Side-chain edits at the interface between a nanobody and a MoaD/ThiS family protein

The site considered here asks a binder to cover aromatic and aliphatic side chains while accommodating a lysine, an aspartate and the polar backbone of neighbouring loops. It lies on a MoaD/ThiS family protein from the miscellaneous Crenarchaeota group archaeon SMTZ1-55. All structures and effects on binding described here come from computation, not experiment.

Target sequence: MVGEVTIEIAPWLSKAFGKKSKVTLREQIGDGEPLKAILERIAAKHEAVGAMIYDVHQGTLYDTVVLFVNNRPVAKDLQHTMQSGDTIVLTPFYTGG

Starting nanobody (VHH, 118 residues): EVQLQESGGGLVQAGGSLRLSCAASGSNLNIYLMGWYRQAPGKQREVVAVIDSDLDPIYVDSVKGRFTISRDNAKNTVYLQMNSLKPEDTAVYYCNVLTLNKPPRREWGKGTLVTVSS

The predicted pose of the binder on its target:
């Protein structure tokens, strides 16, 4: 079964690569696909986004990026498995909870 | 390499005011976001206010109307004017910058303690 996730890049982060508003991307996913694989595809498809968010050398997000899945912070666990309908949010802001 | 120099913390009575400053220096600076986070004992560090290079600010709801962030791009300095301080504002306040250098980086200050007595 092919699913889909939504990736939102918050305006403060998207403004850094020339966008006037948030950027929304949609990605097809396989069952239980890890977050890392999705981020790698985004970085490969969208060079400006990738250069800002994903460190291909380290295989991790840059420390300028905070990641939420369904409004819950993911503590850089890129092996977190994804489900269809999940929303990923990328933002430069830390929040308390 | 970015160095951050914070100042302005201290002890103040409730209802009082403090002004925090943070100056950024270093070579090849491409500073996009400057701002302030705080961490109270036993809690996670949280955003207080952030301002971008176009001087567009954002505030956490609990400080809106009481705190004002401003930025001097020529001096690479961010300020936080904190008015009507409450004991709940007691925390270590951290300057934070986000640069658009390659690679992009986040840098933290050492923190300045703000204590608001009742």
């Amino acid at each position: 079964m092919v699913g889909e996730v939504t990736i939102e890049i918050a305006p403060w982060l998207s403004k850094a690569f020339g966008k006037k508003s948030k950027v929304t991307l949609r990605e097809q996913i396989g069952d239980g696909e890890p977050l890392k694989a999705i981020l790698e595809r985004i970085a490969a498809k969208h060079e400006a986004v990738g250069a800002m968010i994903y460190d291909v050398h380290q295989g991790t997000l840059y420390d300028t990026v905070v990641l939420f899945v369904n409004n819950r912070p993911v503590a850089k666990d890129l092996q977190h498995t994804m489900q269809s309908g999940d929303t990923i949010v990328l933002t430069p802001f830390y929040t308390g909870g | 390499e970015v160095q951050l120099q914070e100042s302005g913390g201290g002890l103040v009575q409730a209802g009082g005011s403090l002004r925090l400053s943070c100056a950024a220096s270093g070579s090849n600076l491409n500073i996009y976001l400057m701002g302030w986070y705080r961490q109270a004992p036993g809690k996670q560090r949280e955003v207080v206010a952030v301002i971008d290079s176009d001087l567009d600010p954002i505030y956490v709801d609990s400080v809106k109307g009481r705190f004002t962030i401003s930025r001097d791009n020529a001096k690479n300095t961010v300020y936080l004017q904190m008015n009507s301080l409450k004991p709940e504002d007691t925390a270590v306040y951290y300057c934070n910058v986000l640069t658009l250098n390659k690679p992009p980086r986040r840098e933290w200050g050492k923190g300045t303690l703000v204590t608001v007595s009742s």

Numbering is sequential along each chain and follows no antibody scheme. In the starting model, CDR1 and CDR2 meet target W12 and K15, CDR3 reaches target M52 and the Y62–T64 loop, and the framework touches target Y94. Every edit is made in the binder, on the best design so far, called the parent sequence.

1. Binder L33, in CDR1, rests against target W12 and P92, and D54, in CDR2, forms a salt bridge with target K15. Consider L33P with D54G, a pair predicted to worsen binding greatly. No reliable complex emerges. Proline may distort the backbone and glycine removes a charge, but their effects cannot be separated.

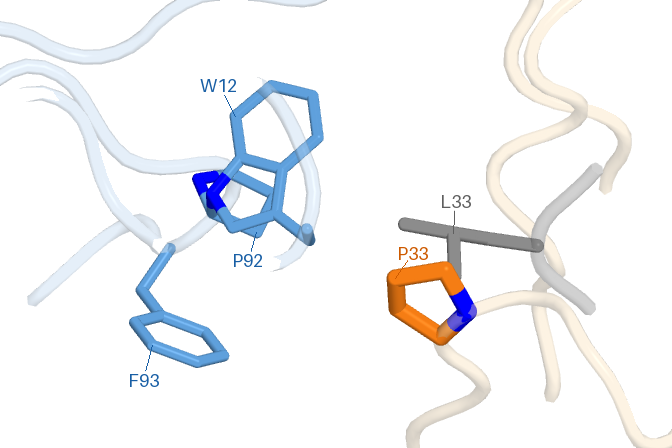
L33P is shown with the old side chain in gray, the new one in orange, and target W12, P92 and F93 in blue. These views use one predicted model apiece and draw its polar contacts as dashes; the text follows the consensus of the predictions, so the two can differ.

2. R106L replaces a CDR3 arginine that hydrogen-bonds to the backbone of target D63, T64 and P92, bonds to D63 through its own backbone, and lies against target Y94. The variant's predicted binding falls far below that of the parent sequence. Its placement is uncertain, plausibly because a leucine side chain cannot donate hydrogen bonds to these loops.

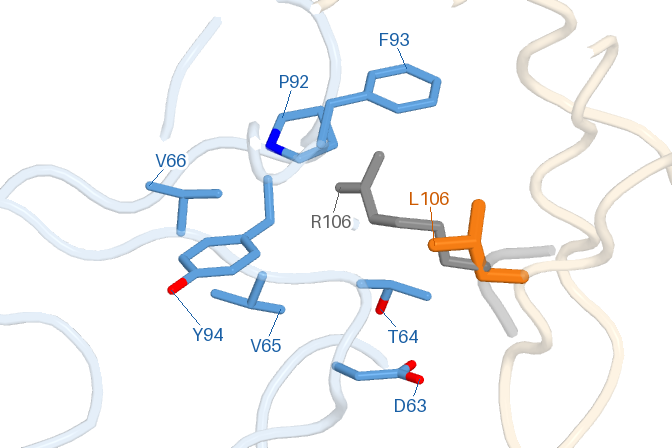
R106L is shown with target D63–V66 and P92–Y94.

3. D52Q and I58W alter CDR2, where D52 touches target W12 and pairs with K15, and I58 contacts target W12 and F93. Compared with the parent sequence, this binder shows a gain in predicted affinity, and both edits are carried forward. W58 keeps the isoleucine's contacts and reaches target T95, while Q52 touches W12 and K15 without a salt bridge. Binder V50 and L55 now meet target W12, and L55 also meets P11; binder D56 loses its bridge to K15, and Y37 its packing against Y94. The broad indole may cover enough surface to offset the lost charge pairs.

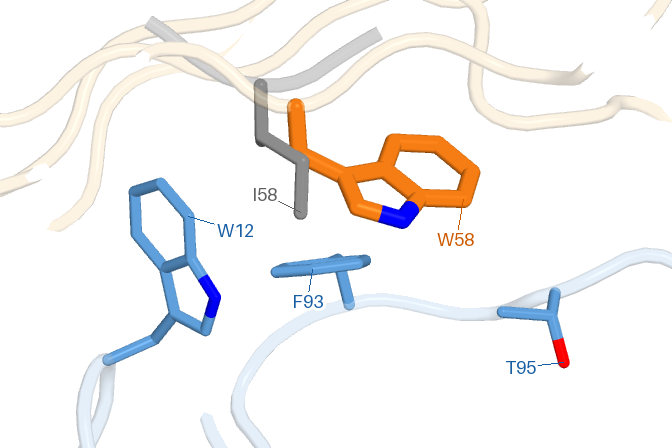
I58W is shown with target W12, F93 and T95.

4. Q52D returns aspartate to the position where glutamine lies against target W12 and K15. The edit is expected to leave the binder holding the target more tightly, and it is kept. Binder D52 and D56 regain their salt bridges to K15, which probably outweighs some lost packing by binder V50, D54 and L55. The parent sequence now differs from the start only by I58W, so the net gain belongs to the tryptophan.

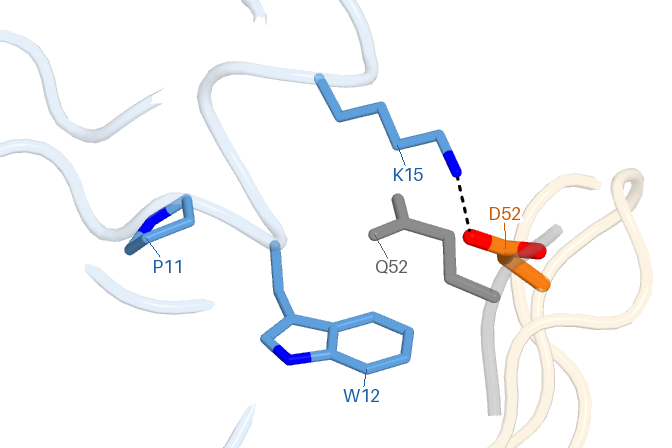
Q52D is shown with target P11, W12 and K15.

5. V50R changes a CDR2 valine touching target F93, and L100M a CDR3 leucine touching target A16 and M52. Relative to the parent sequence, modelled binding deteriorates sharply, and no dependable bound arrangement is found. A long, charged side chain beside the phenyl ring is a plausible cause, although the methionine may contribute.

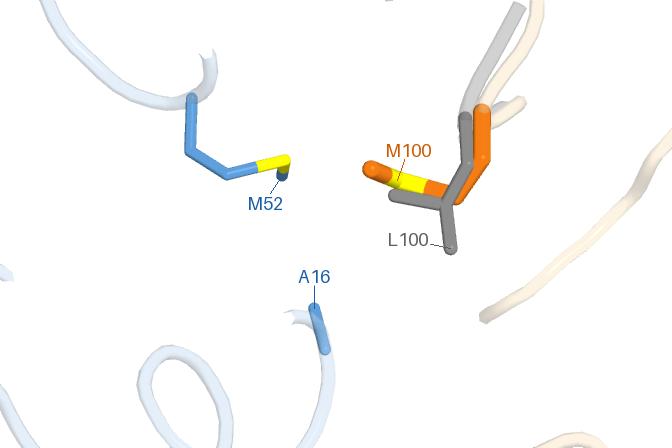
L100M, overlaid on the earlier design's pose, is shown with target A16 and M52.

6. In CDR3, P104 sits against target M52 and Y62, while R105 only grazes target D63 and T64. Consider P104L with R105S, which is computed to weaken binding severely. The model cannot place this variant with confidence. Proline may hold the loop in a shape that fits the target, though this pair alone cannot show which edit matters.

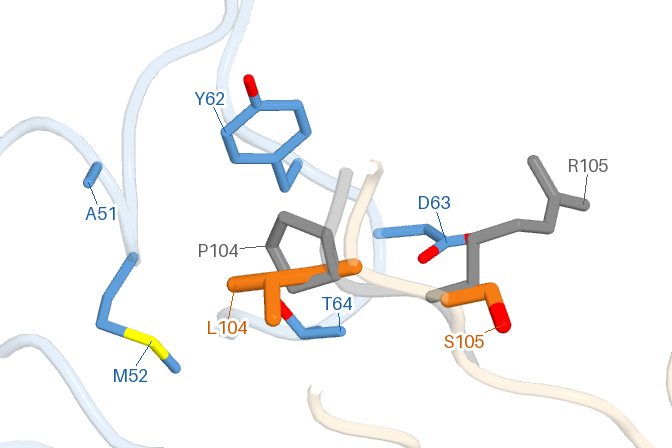
P104L and R105S, overlaid on the earlier design's pose, are shown with target A51, M52 and Y62–T64.

7. Y32L removes a CDR1 tyrosine that hydrogen-bonds to the backbone of target W12 and touches A16; R106E replaces the arginine bonded to target D63, T64 and P92. In predicted binding, the variant greatly underperforms the parent sequence, and it has no credible docked structure. A carboxylate should suit neither backbone carbonyls nor the acidic D63, and leucine lacks the tyrosine's hydroxyl, so either edit could be responsible.

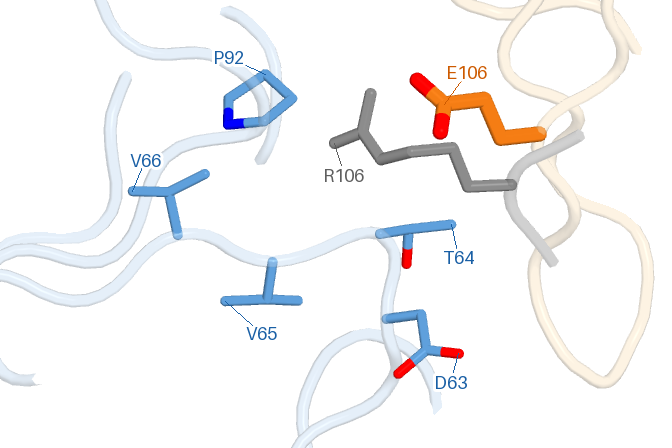
R106E is shown with target D63–V66 and P92.

8. R106Q puts a neutral amide in place of the same arginine, which links target D63 and T64 with P92. Compared with the parent sequence, the binder shows a large loss of predicted affinity. Q106 still bonds to the D63 backbone and touches T64, but the arginine's other hydrogen bonds disappear. New packing of binder Y32 on target W12 and binder D54 on target K15 does not compensate. Together with R106L, this suggests a need for arginine's reach and its charged, donor-rich guanidinium group.

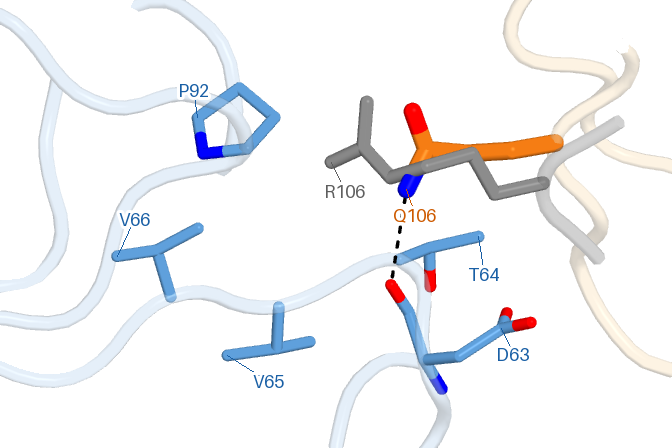
R106Q is shown with target D63–V66 and P92.

9. L98Y and P104W enlarge CDR3 residues that contact target T64 and target M52 and Y62, respectively. The pair is expected to leave the binder attached far less tightly. No trustworthy pose results. Crowding by one or both rings is possible, as is a change in loop shape without the proline.

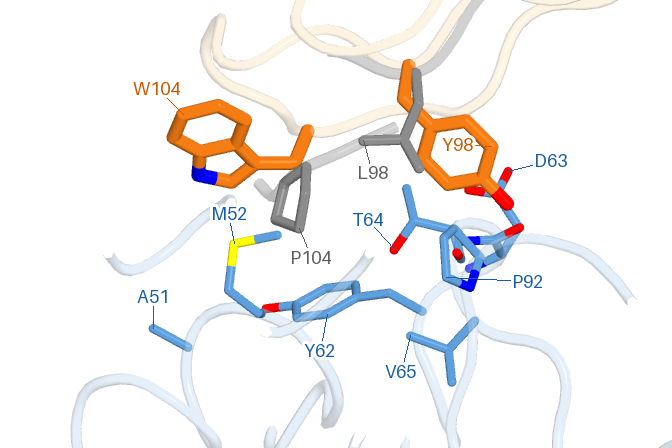
P104W and L98Y, overlaid on the earlier design's pose, are shown with target M52, Y62–V65 and P92.

10. L33I alters the leucine now touching target W12, P92 and F93, and D54Y replaces an aspartate paired with target K15. Relative to the parent sequence, computed binding deteriorates. I33 loses F93, and Y54 lies against K15 without a salt bridge. Binder P104 also loses target M52, although binder V50 gains W12 and L98 gains P92. Either the altered branching or the missing charge could account for the decline.

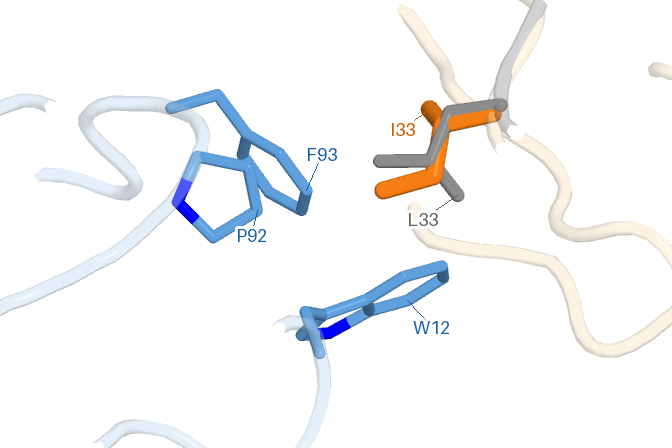
L33I is shown with target W12, P92 and F93.

11. Binder V50 contacts target F93, and binder L100 contacts target A16 and M52. Consider V50K with L100F, which is predicted to impair binding heavily. The complex cannot be modelled reliably. As in variant 5, a positive charge enters a nonpolar contact, but again position 100 changes too, so the cause remains unresolved.

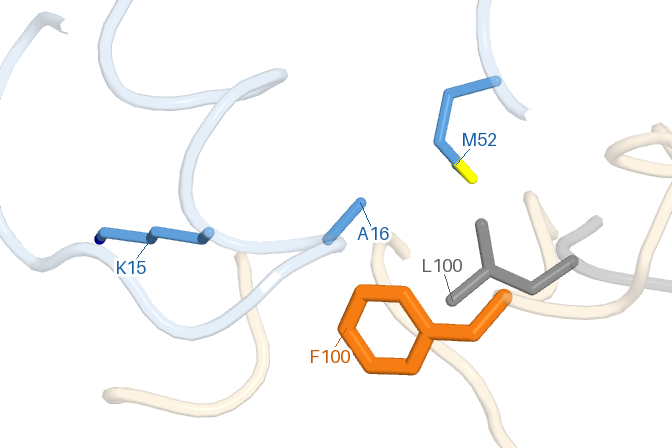
L100F is shown with target K15, A16 and M52.

12. R105S, now alone, shortens the residue that skims target D63 and T64. The variant's predicted binding roughly parallels that of the parent sequence, which is retained. Serine makes equally marginal contact, so this side chain appears to contribute little. That points to P104L as the likely source of the loss in variant 6.

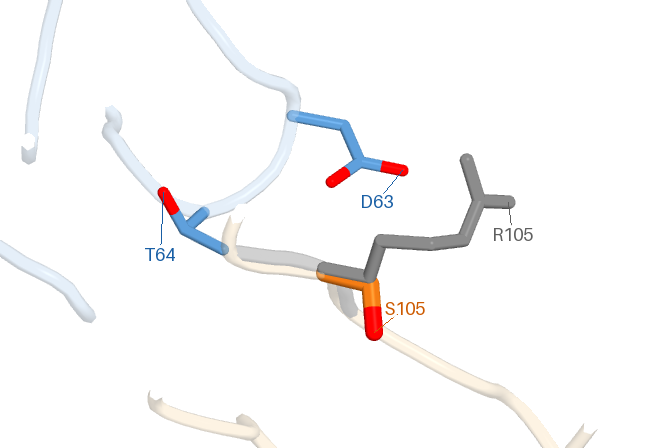
R105S is shown with target D63 and T64.

13. Y32L and P104L replace the tyrosine bonded to the target W12 backbone and the proline against target M52 and Y62. Compared with the parent sequence, the binder shows a steep fall in computed affinity, with no well-defined placement. Since P104L is already suspect, the result says little about Y32L itself.

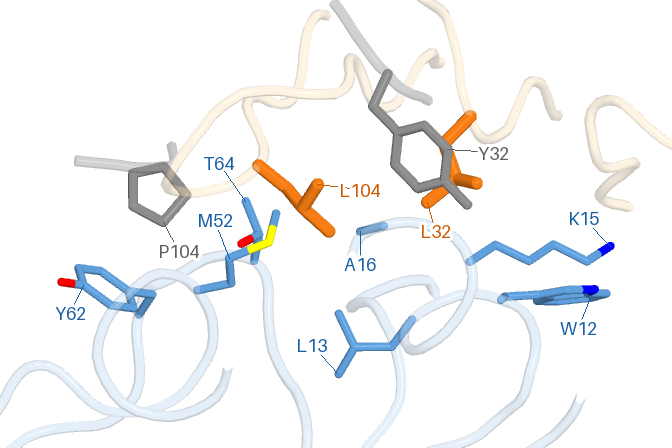
P104L and Y32L are shown with target residues including W12, A16, M52 and Y62.

14. L33H changes the leucine against target W12, P92 and F93, and L100G removes the side chain against target A16 and M52. In the model, these edits leave the binder bound much more weakly. H33 only brushes P92 and F93, and G100 scarcely reaches M52. Binder Y32 gains target M52 but loses its hydrogen bond to W12, and binder D54 loses its salt bridge. Thinning these nonpolar contacts seems to loosen neighbouring polar ones.

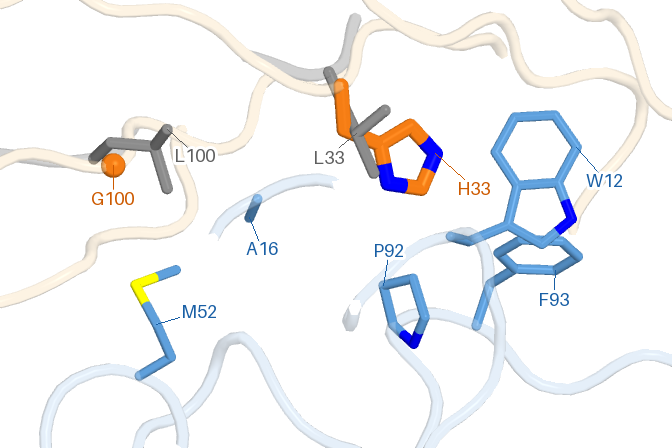
L33H and L100G are shown with target W12, A16, M52, P92 and F93.

15. P57S changes a CDR2 proline at the fringe of target W12, and L98I changes the CDR3 leucine touching target T64. Relative to the parent sequence, predicted binding improves, and both edits are carried forward. I98 contacts target P92 as well as T64, binder V50 gains target W12, and S57 stays peripheral. Isoleucine's branching may fit better here, but removing the proline could also let CDR2 settle, and neither edit is tested alone.

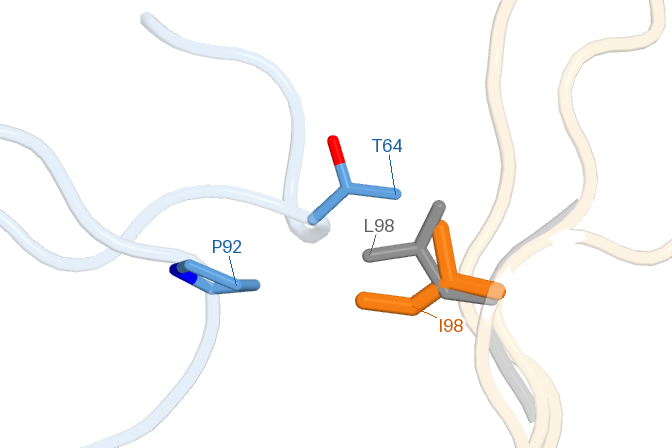
L98I is shown with target T64 and P92.

16. I98D and L100A replace the aliphatic residues covering target T64 and P92 and target A16 and M52, respectively. Consider this pair, which is predicted to reduce binding substantially. D98 keeps only T64, and A100 hardly meets M52. Binder Y32 loses its hydrogen bond to target W12, and R106 loses its packing on target D63 and the bond from its own backbone. Burying a carboxylate and shrinking a nonpolar contact may both be costly.

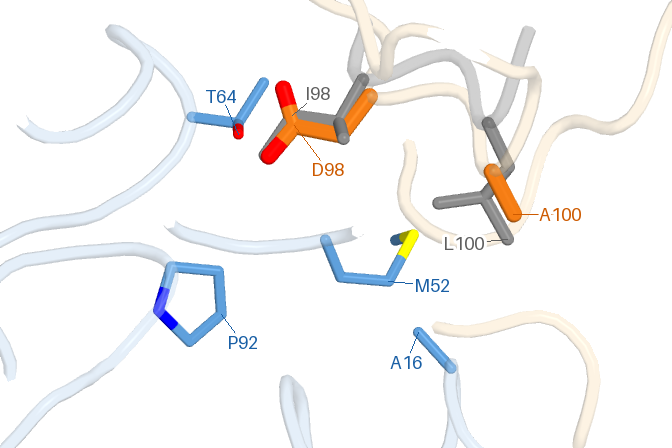
I98D and L100A are shown with target A16, M52, T64 and P92.

17. S57W enlarges the serine that makes only glancing contact with target W12. The variant's computed binding about matches that of the parent sequence, so serine stays. The tryptophan engages W12 no more closely, suggesting that this side chain points mostly away from the interface.

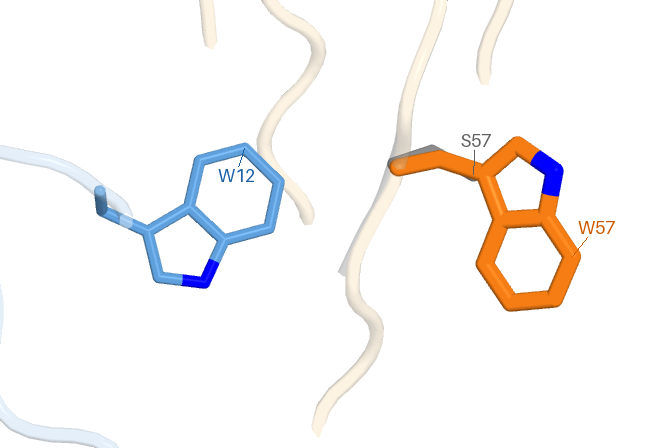
S57W is shown with target W12.

The best design is variant 15, which carries P57S, I58W and L98I relative to the start. It is predicted to bind far better than the starting nanobody, and its interface is modelled with confidence.

Final sequence: EVQLQESGGGLVQAGGSLRLSCAASGSNLNIYLMGWYRQAPGKQREVVAVIDSDLDSWYVDSVKGRFTISRDNAKNTVYLQMNSLKPEDTAVYYCNVITLNKPPRREWGKGTLVTVSS

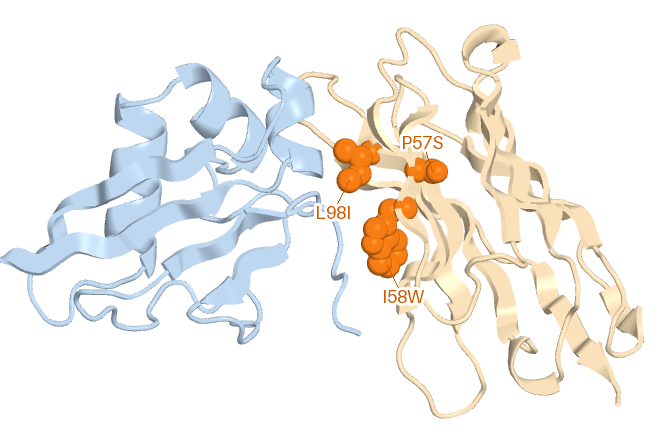
The final complex is shown with the target in pale blue, the binder in pale orange, and side chains that differ from the start as orange spheres.

The predictions favor a binder that covers target W12, P92 and F93 with closely fitting nonpolar side chains. Tryptophan at binder position 58 has the clearest support, and it is accompanied by L33, V50 and I98. Binder L100, P103 and P104 extend this cover across target A16, M52 and Y62. For the polar groups, the predictions favor arginine at 106 to bond to the target's loop backbone, and aspartate at 52, alongside D54 and D56, to pair with target K15. Binder Y32 supplies a hydrogen bond to the target W12 backbone, though its contribution is never isolated. Positions 57 and 105 tolerate the replacements tried.

The edits most clearly disfavored are replacing R106, neutralizing D52 and, by inference, exchanging P104 for leucine. On the less certain evidence of paired edits, the predictions also argue against charge at 50 or 98, aromatic bulk at 98 or 104, and replacing Y32, L33, D54 or L100.